Reshaping a minibinder against a bacterial nitroreductase domain

The surface our binder covers has two faces: a helix end and loop that expose their backbone, and a neighboring patch rich in arginine. It belongs to a bacterial nitroreductase domain-containing protein.

Here is the target: MENQVLKALKERRSVRKYKAEQITDAELTAVLEAGTYAATGKGLQDPWIVAVQNEEIKAQLIRMNAEVMGTTGNPYYDAPTIVLVFASAPEQWPNALQDASLVLGNMMLAAHAVGLGSCWINRELQMFSTDEGKALMSRFGLPDGLIGVGALSLGYADGEPRLAKPRKENYYRIVK

And here is the starting binder, 78 residues long: HDDLWSPEMQEIVRRMKIFAQNWQLNLDGDMDDEEIRALKRAAEEARRLVREIERSLGQGRVDPEAARRLREVHERLN

Predicted structure:
């Protein structure tokens, strides 16, 4: 069985090299909107999404992430847009990380569907656990008590996507 | 004091300790197996060299070979 959704699910690859050209507002909105339609526990819509295109704030994010990484490069691969996802602490909502991970997954698929590249970027938990990270969340207008879950680098891919690795044997089972 | 224990070398040691501790957090997206192995090897090397430098500092000096090698690892990652 094949359709556009099933094809996208198999063809999407992480992109780690981006053109400098910024994506359009229509492209960004399509990705963010898709994220807001991710399934959430009890329909709570617990996650929060912050898209960052401002150069000064991007520079701050790059420095904060690189500090956790232990390097001086750009952990976001020079992507022109960074999309951050936050959630309640797991102590407040046990499915918070699952909900936020579905948001990130939806946005990665939507980016592919509209001709963009994306890559899940790690270390947001550590970045936003610092005093500087908490101040930045407040500057974004976010409520207190959130944690960073992850981010997407987002932009036009510079080069061809990688081929997917073979799926592991017995990745699923069917019990009838 | 030791010329090899410059502010620059101190910053390299600090960063490389963080990198060696956090290397699994540095796995992004769908990294291939070769990229993962290279990162792991760099982390293991950085951990060993930092230990050697810290041991020699406890004896009042900086191990010059460890310092040189650690700088090379740092440059390779940056």
């Amino acid at each position: 069985m094949e359709n556009q959704v099933l094809k996208a699910l198999k063809e999407r690859r992480s992109v780690r090299k981006y053109k400098a050209e910024q994506i359009t507002d229509a492209e960004l909105t399509a990705v963010l909107e898709a994220g807001t339609y991710a399934a959430t526990g009890k329909g709570l819509q617990d996650p929060w999404i912050v898209a960052v295109q401002n150069e000064e704030i991007k520079a701050q994010l790059i420095r904060m992430n690189a500090e956790v990484m232990g390097t001086t490069g750009n952990p976001y691969y020079d992507a022109p847009t960074i999309v951050l996802v936050f959630a309640s602490a797991p102590e407040q909502w046990p499915n918070a990380l699952q909900d936020a991970s579905l948001v990130l997954g939806n946005m990665m698929l939507a980016a592919h569907a509209v001709g963009l590249g994306s890559c899940w970027i790690n270390r947001e938990l550590q970045m936003f656990s610092t005093d500087e990270g908490k101040a930045l969340m407040s500057r974004f207008g976010l409520p207190d008590g959130l944690i960073g879950v992850g981010a997407l680098s987002l932009g036009y891919a510079d080069g061809e996507p990688r081929l997917a690795k073979p799926r592991k044997e017995n990745y699923y089972r069917i019990v009838k | 004091h030791d010329d090899l224990w410059s502010p620059e070398m101190q910053e390299i040691v600090r960063r490389m300790k963080i990198f060696a501790q956090n290397w699994q957090l540095n796995l992004d997206g769908d990294m291939d197996d070769e990229e993962i192995r290279a990162l792991k090897r760099a982390a293991e090397e950085a951990r060993r060299l930092v230990r050697e430098i810290e041991r020699s500092l406890g004896q009042g000096r900086v191990d010059p070979e460890a310092a040189r090698r650690l700088r090379e690892v740092h440059e390779r990652l940056n």

Every structure and outcome we discuss is a computational prediction, untested at the bench. Each mutant is compared with the template, the best design so far, and its edits are dropped unless it replaces that template.

1. We begin with N22I+N78Q. Asn22, in the binder's first helix, hydrogen-bonds to the backbone of target Val68, while the terminal Asn78 holds target Thr71 and Thr72. The pair is predicted to be strongly deleterious. No reliable binding mode emerges. Isoleucine's inability to make that hydrogen bond may be responsible.

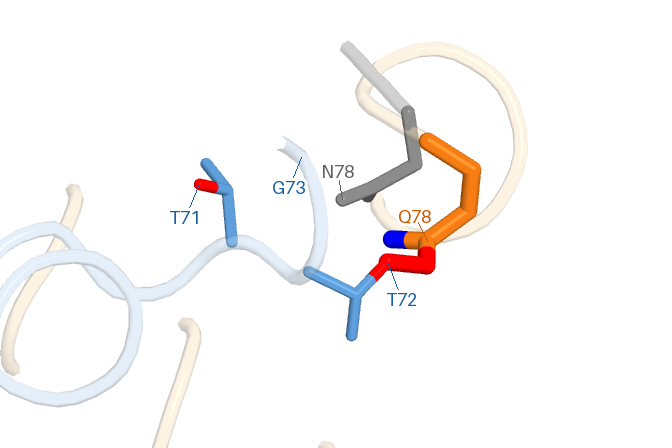
N78Q beside target Thr71 and Thr72, with the old side chain gray, the new one orange and target residues blue. These views use one predicted model apiece and draw its polar contacts as dashes; the text counts only contacts that most of the models share.

2. In R15T+D33Q, we edit Arg15, which bonds to the backbone of target Thr71 and leans on Thr72, and Asp33, which pairs with target Lys165. This is predicted to be deleterious. The binder's placement becomes uncertain, perhaps because threonine lacks the reach and glutamine the charge.

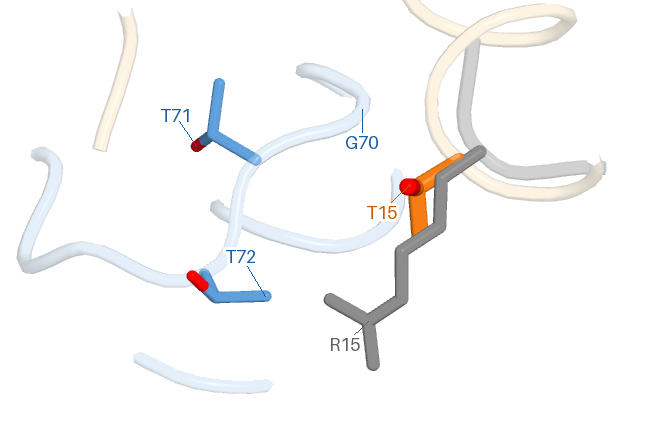
R15T near target Gly70, Thr71 and Thr72.

3. Now take D30A+D33S. Asp30, in the loop after the binder's first helix, forms salt bridges with target Arg12 and Arg13, as Asp33 does with Lys165. The predicted effect is strongly deleterious, with no convincing complex. Removing acids that face a positive surface is the likely cost.

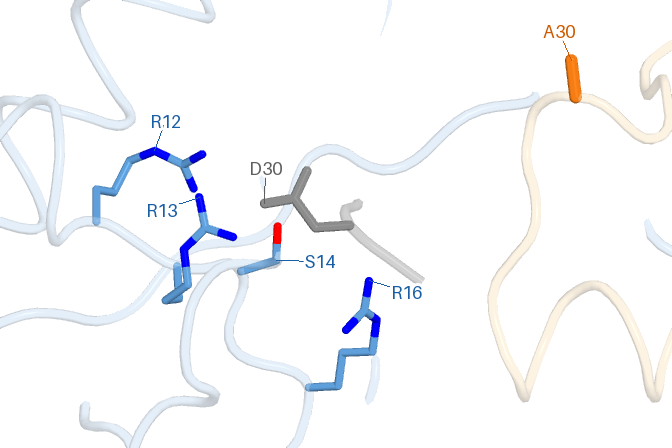
D30A laid onto the template's pose, near target Arg12 and Arg13.

4. D28K+D30Y edits that same Asp30 along with Asp28, whose target contacts include Ile121 and a salt bridge to Arg123. It is predicted to be strongly deleterious. The binder finds no clear position. Lysine is probably repelled by the arginines, and tyrosine cannot balance their charge.

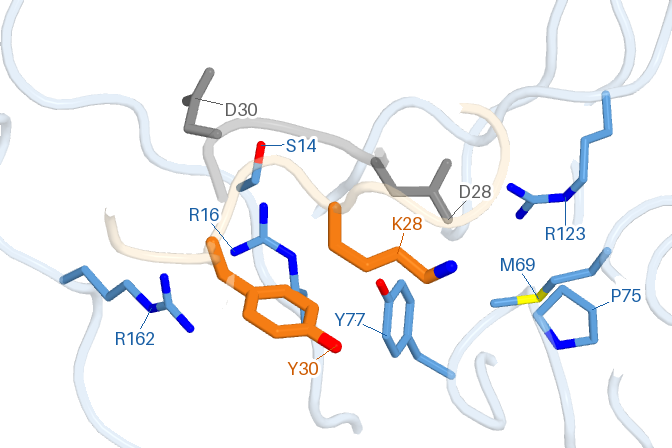
D28K+D30Y overlaid on the template's pose, near target Arg16, Tyr77 and Arg123.

5. With M16R+N26F, we change Met16, which only grazes target Gly70, and Asn26, which hydrogen-bonds to target Arg123 and the Met69 backbone. The combination is predicted to be deleterious. Its contacts are unresolved, but a phenyl ring cannot replace those polar bonds, which may explain the loss.

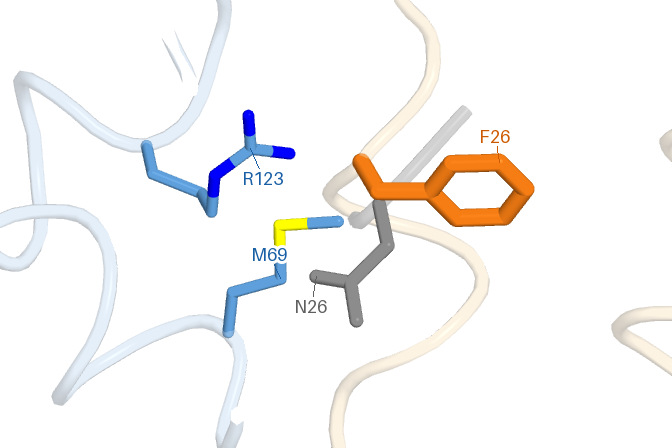
N26F with target Met69 and Arg123.

6. Consider L25F+G29N. Leu25 rests against target Gln126 and bonds through its backbone to Asn122 and Arg123; Gly29 pairs backbone to backbone with target Trp120. These edits are predicted to be deleterious, leaving the docking in doubt. Either new side chain might disturb the local fit.

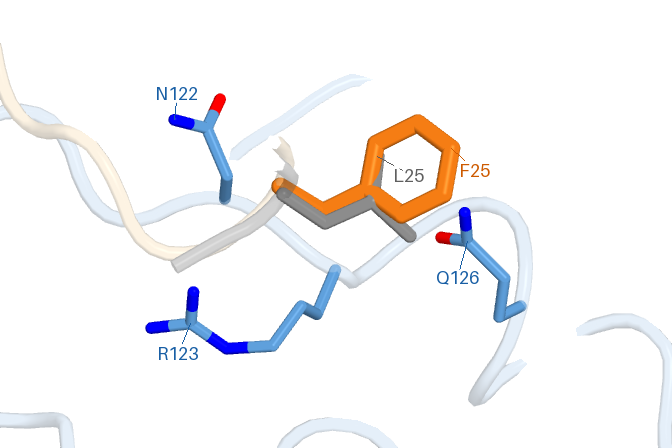
L25F beside target Asn122, Arg123 and Gln126.

7. Q24L+D30E changes Gln24, which has no lasting target contact, and Asp30, the partner of target Arg12 and Arg13. It is predicted to be beneficial, and both edits enter the template. Glu30 keeps the salt bridges, lies against target Arg13 and Ser14, and hydrogen-bonds to that serine's backbone and side chain. The binder's Gly29 gains backbone bonds to target Ser14 and Arg16, though Asn26 lets go of target Arg123. The longer acid plausibly seats the loop better, but Leu24 may contribute.

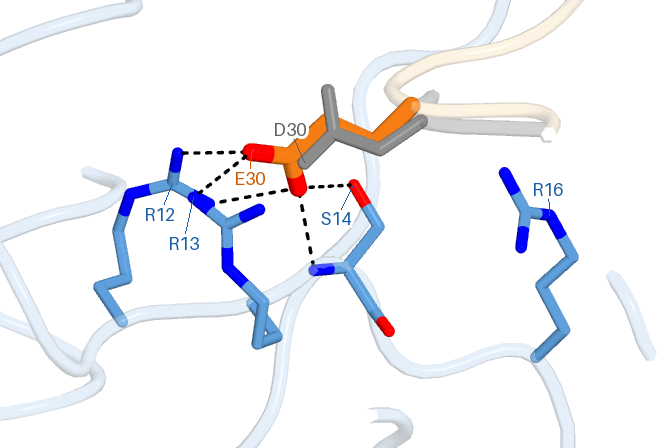
D30E among target Arg12, Arg13, Ser14 and Arg16.

8. We turn to D28E+N78Y. Asp28 now contacts target Tyr77, Ile121, Asn122 and Arg123, and Asn78 hydrogen-bonds to target Thr72. The predicted result is deleterious. Glu28 bridges target Arg16 and Arg123 but leaves Ile121 and Asn122, and Tyr78 loses the bond to target Thr72's side chain. Although Asn26 regains target Arg123, Gly29 parts from target Trp120. The added salt bridge apparently cannot offset these losses.

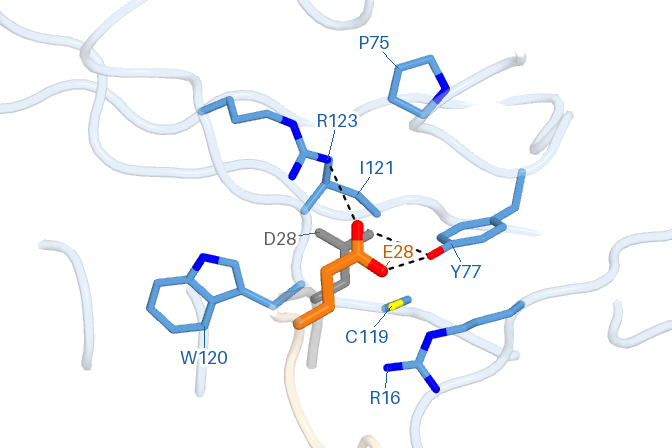
D28E with target Arg16, Tyr77 and Arg123.

9. In R14K+M16N, the binder's Arg14 starts out paired with target Glu67, and Met16 brushes target Gly70. The change is predicted to be strongly deleterious, and no dependable complex appears. Lysine preserves the charge, so arginine's shape may matter, or asparagine may weaken the helix.

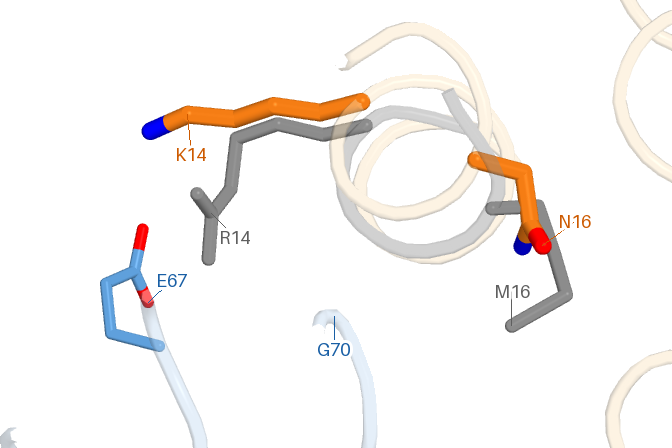
R14K+M16N placed on the template's pose, by target Glu67 and Gly70.

10. I18F+E30W replaces Ile18, which sits on target Gly70, and Glu30, which engages target Arg12, Arg13 and Ser14. It is predicted to be strongly deleterious. We get no trustworthy contacts, but tryptophan forfeits the negative charge, and either ring could crowd the interface.

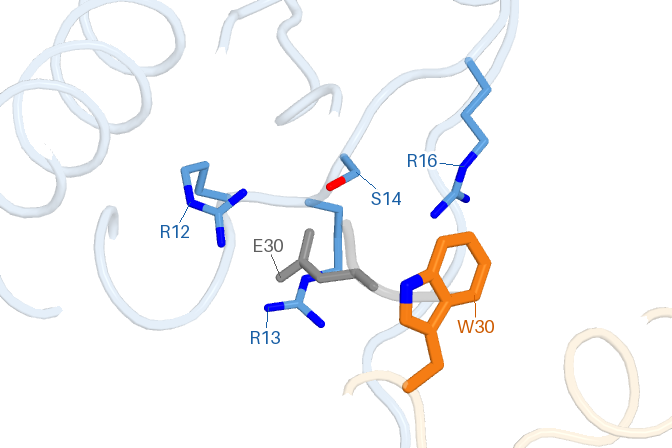
E30W superimposed on the template's pose, near target Arg12, Arg13 and Ser14.

11. Now G29Q+N78Q. Gly29 bonds through its backbone to target Ser14, Arg16 and Trp120, and Asn78 touches target Thr71 and Thr72. The pair is predicted to be beneficial and is carried forward. Of its backbone bonds, Gln29 keeps only that to target Arg16, but it now lies against Trp120; Gln78 preserves the bonds to target Thr72. Asn26 recovers target Arg123, while Asp28 releases both that arginine and Asn122. The tryptophan packing may drive the gain. Since N78Q is tolerated here, N22I looks the likelier culprit in the first mutant.

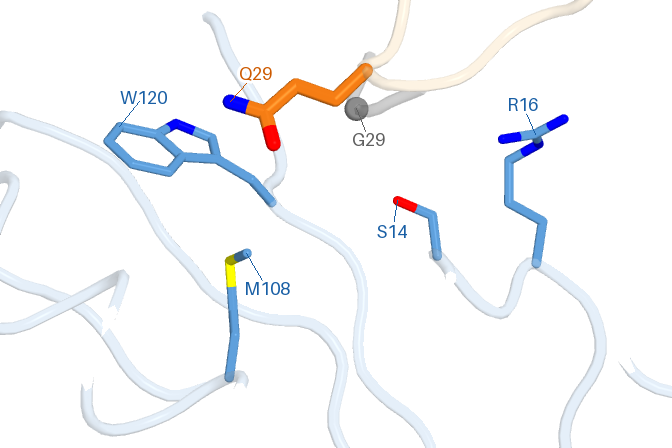
G29Q beside target Ser14, Arg16 and Trp120.

12. R14E+N22D revisits the binder's salt bridge to target Glu67 and its hydrogen bond to the backbone of target Val68. The predicted effect is strongly deleterious, with no settled arrangement. Glu14 would face another acid, and Asp22 cannot donate a hydrogen bond, so both are plausible causes.

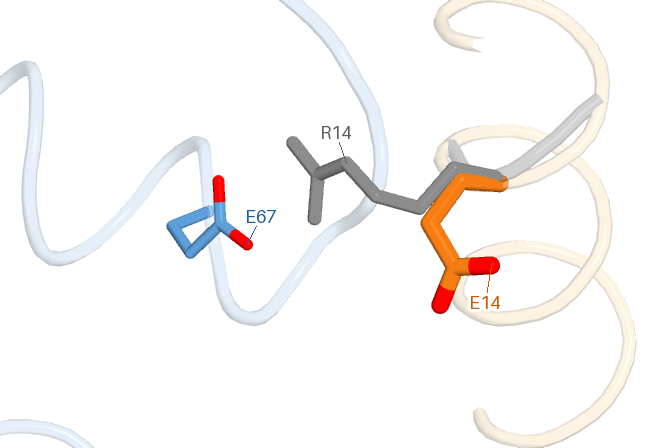
R14E laid onto the template's pose, with target Glu67.

13. In I18V+E30Q, we edit the residue covering target Gly70 and the acid held by target Arg12 and Arg13. This is predicted to be strongly deleterious. The binder cannot be placed reliably. Glutamine is about glutamate's size, which points toward charge, although the smaller valine may also lose packing.

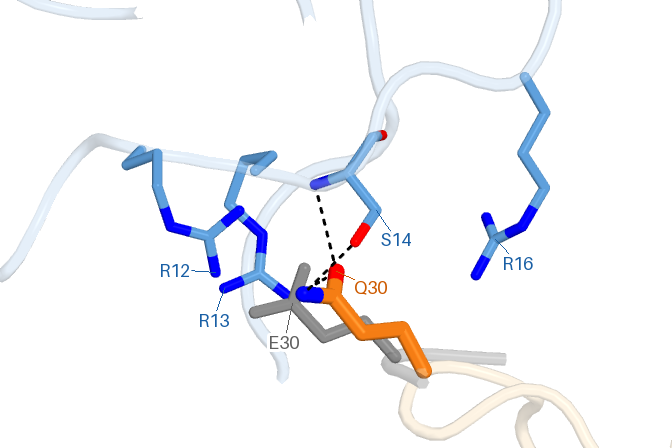
E30Q near target Arg12, Arg13 and Ser14.

14. Take F19D+L77Q. Phe19 lies over target Gly70, and Leu77, in the binder's third helix, just reaches target Thr71. Together the edits are predicted to be strongly deleterious, and the interface is undefined. Aspartate is probably a poor substitute for a ring against exposed backbone, and losing leucine might loosen the fold.

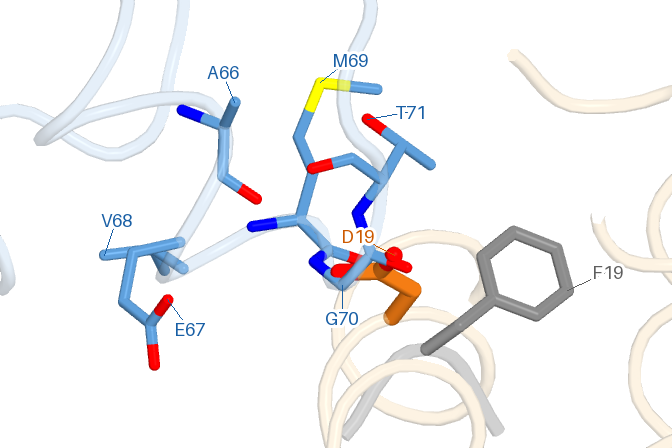
F19D overlaid on the template's pose, along target Ala66 through Thr71.

15. F19Y+L39I changes the same ring over target Gly70, plus Leu39, a second-helix residue without a stable target partner. It is predicted to be beneficial, and this mutant becomes the template. Tyr19 covers target Thr71 as well as Gly70, while Ile39 still makes no regular contact. Broader aromatic packing is a reasonable explanation, though the edits are not tested apart.

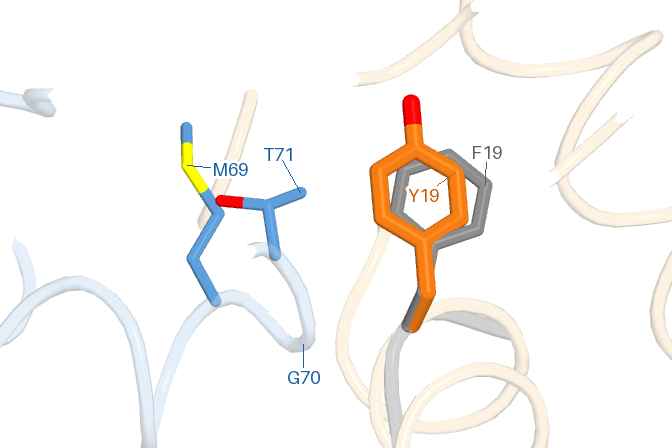
F19Y with target Met69, Gly70 and Thr71.

16. With E30D+R55E, we edit Glu30, which contacts target Arg12, Arg13, Ser14 and Arg16, and Arg55, which has no consistent partner there. The outcome is predicted to be deleterious. Asp30 retains the salt bridges and Ser14 bonds, but loses the packing against target Arg13 and the backbone bond to Arg16, even as its neighbors gain contacts. As in the seventh mutant, glutamate's length seems useful, though R55E could share the blame.

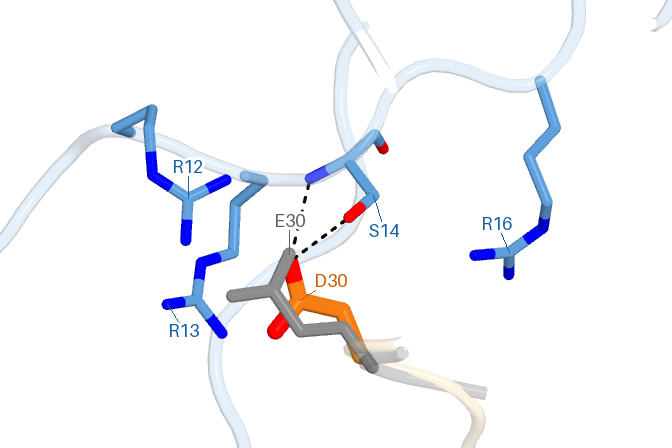
E30D among target Arg12, Arg13, Ser14 and Arg16.

17. E30M+E35D changes the binder's glutamates that pair, respectively, with target Arg12 and Arg13 and with target Arg162. It is predicted to be strongly deleterious. No credible binding mode remains, perhaps because methionine offers length without charge, and aspartate charge with less reach.

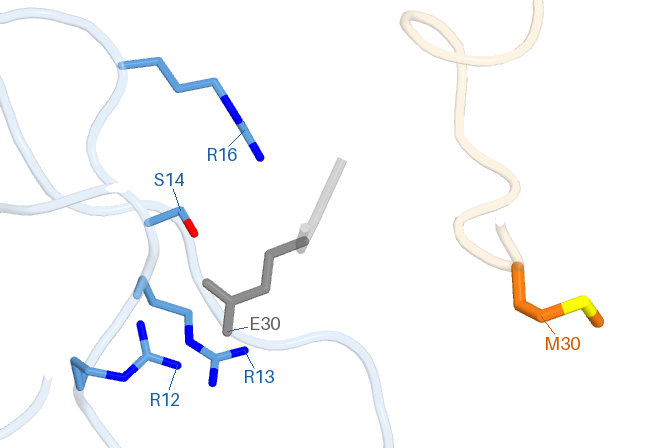
E30M placed on the template's pose, near target Arg12 and Arg13.

Our best design is therefore the fifteenth mutant, carrying F19Y+Q24L+G29Q+D30E+L39I+N78Q, and it is predicted to be far better than the start, with a well-defined interface.

Its sequence is: HDDLWSPEMQEIVRRMKIYAQNWLLNLDQEMDDEEIRAIKRAAEEARRLVREIERSLGQGRVDPEAARRLREVHERLQ

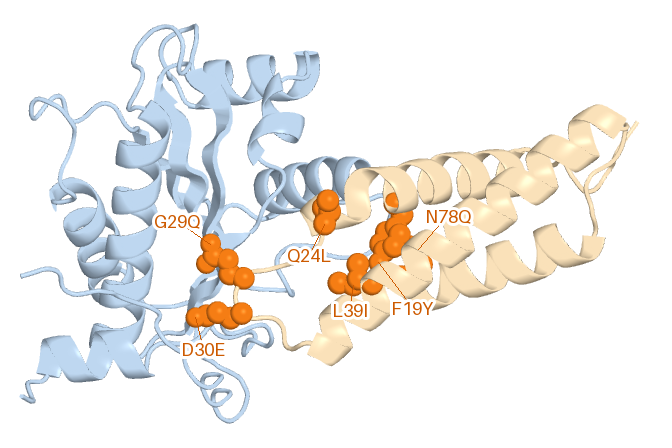
The final complex, with the target pale blue, the binder pale orange and side chains that differ from the start as orange spheres.

So what does this target want? The predictions favor an acidic loop against its basic patch, above all glutamate at binder position 30, facing target Arg12, Arg13 and Ser14. Around it, they favor Asp28 by target Arg16 and Tyr77 and Gln29 against target Trp120, with acids at 32, 33 and 35 meeting target Arg162 and Lys165.

On the other face, the favored binder pairs Arg14 and Arg15 with target Glu67, covers target Gly70 with Ile18 and an aromatic Tyr19, and offers amides at 22, 26 and 78 to the target's backbone. Because every mutant pairs two edits, these individual preferences remain inferences. Still, the predictions argue against removing the charge at position 30, putting like charges face to face, and trading those hydrogen-bonding amides for hydrophobic or aromatic side chains.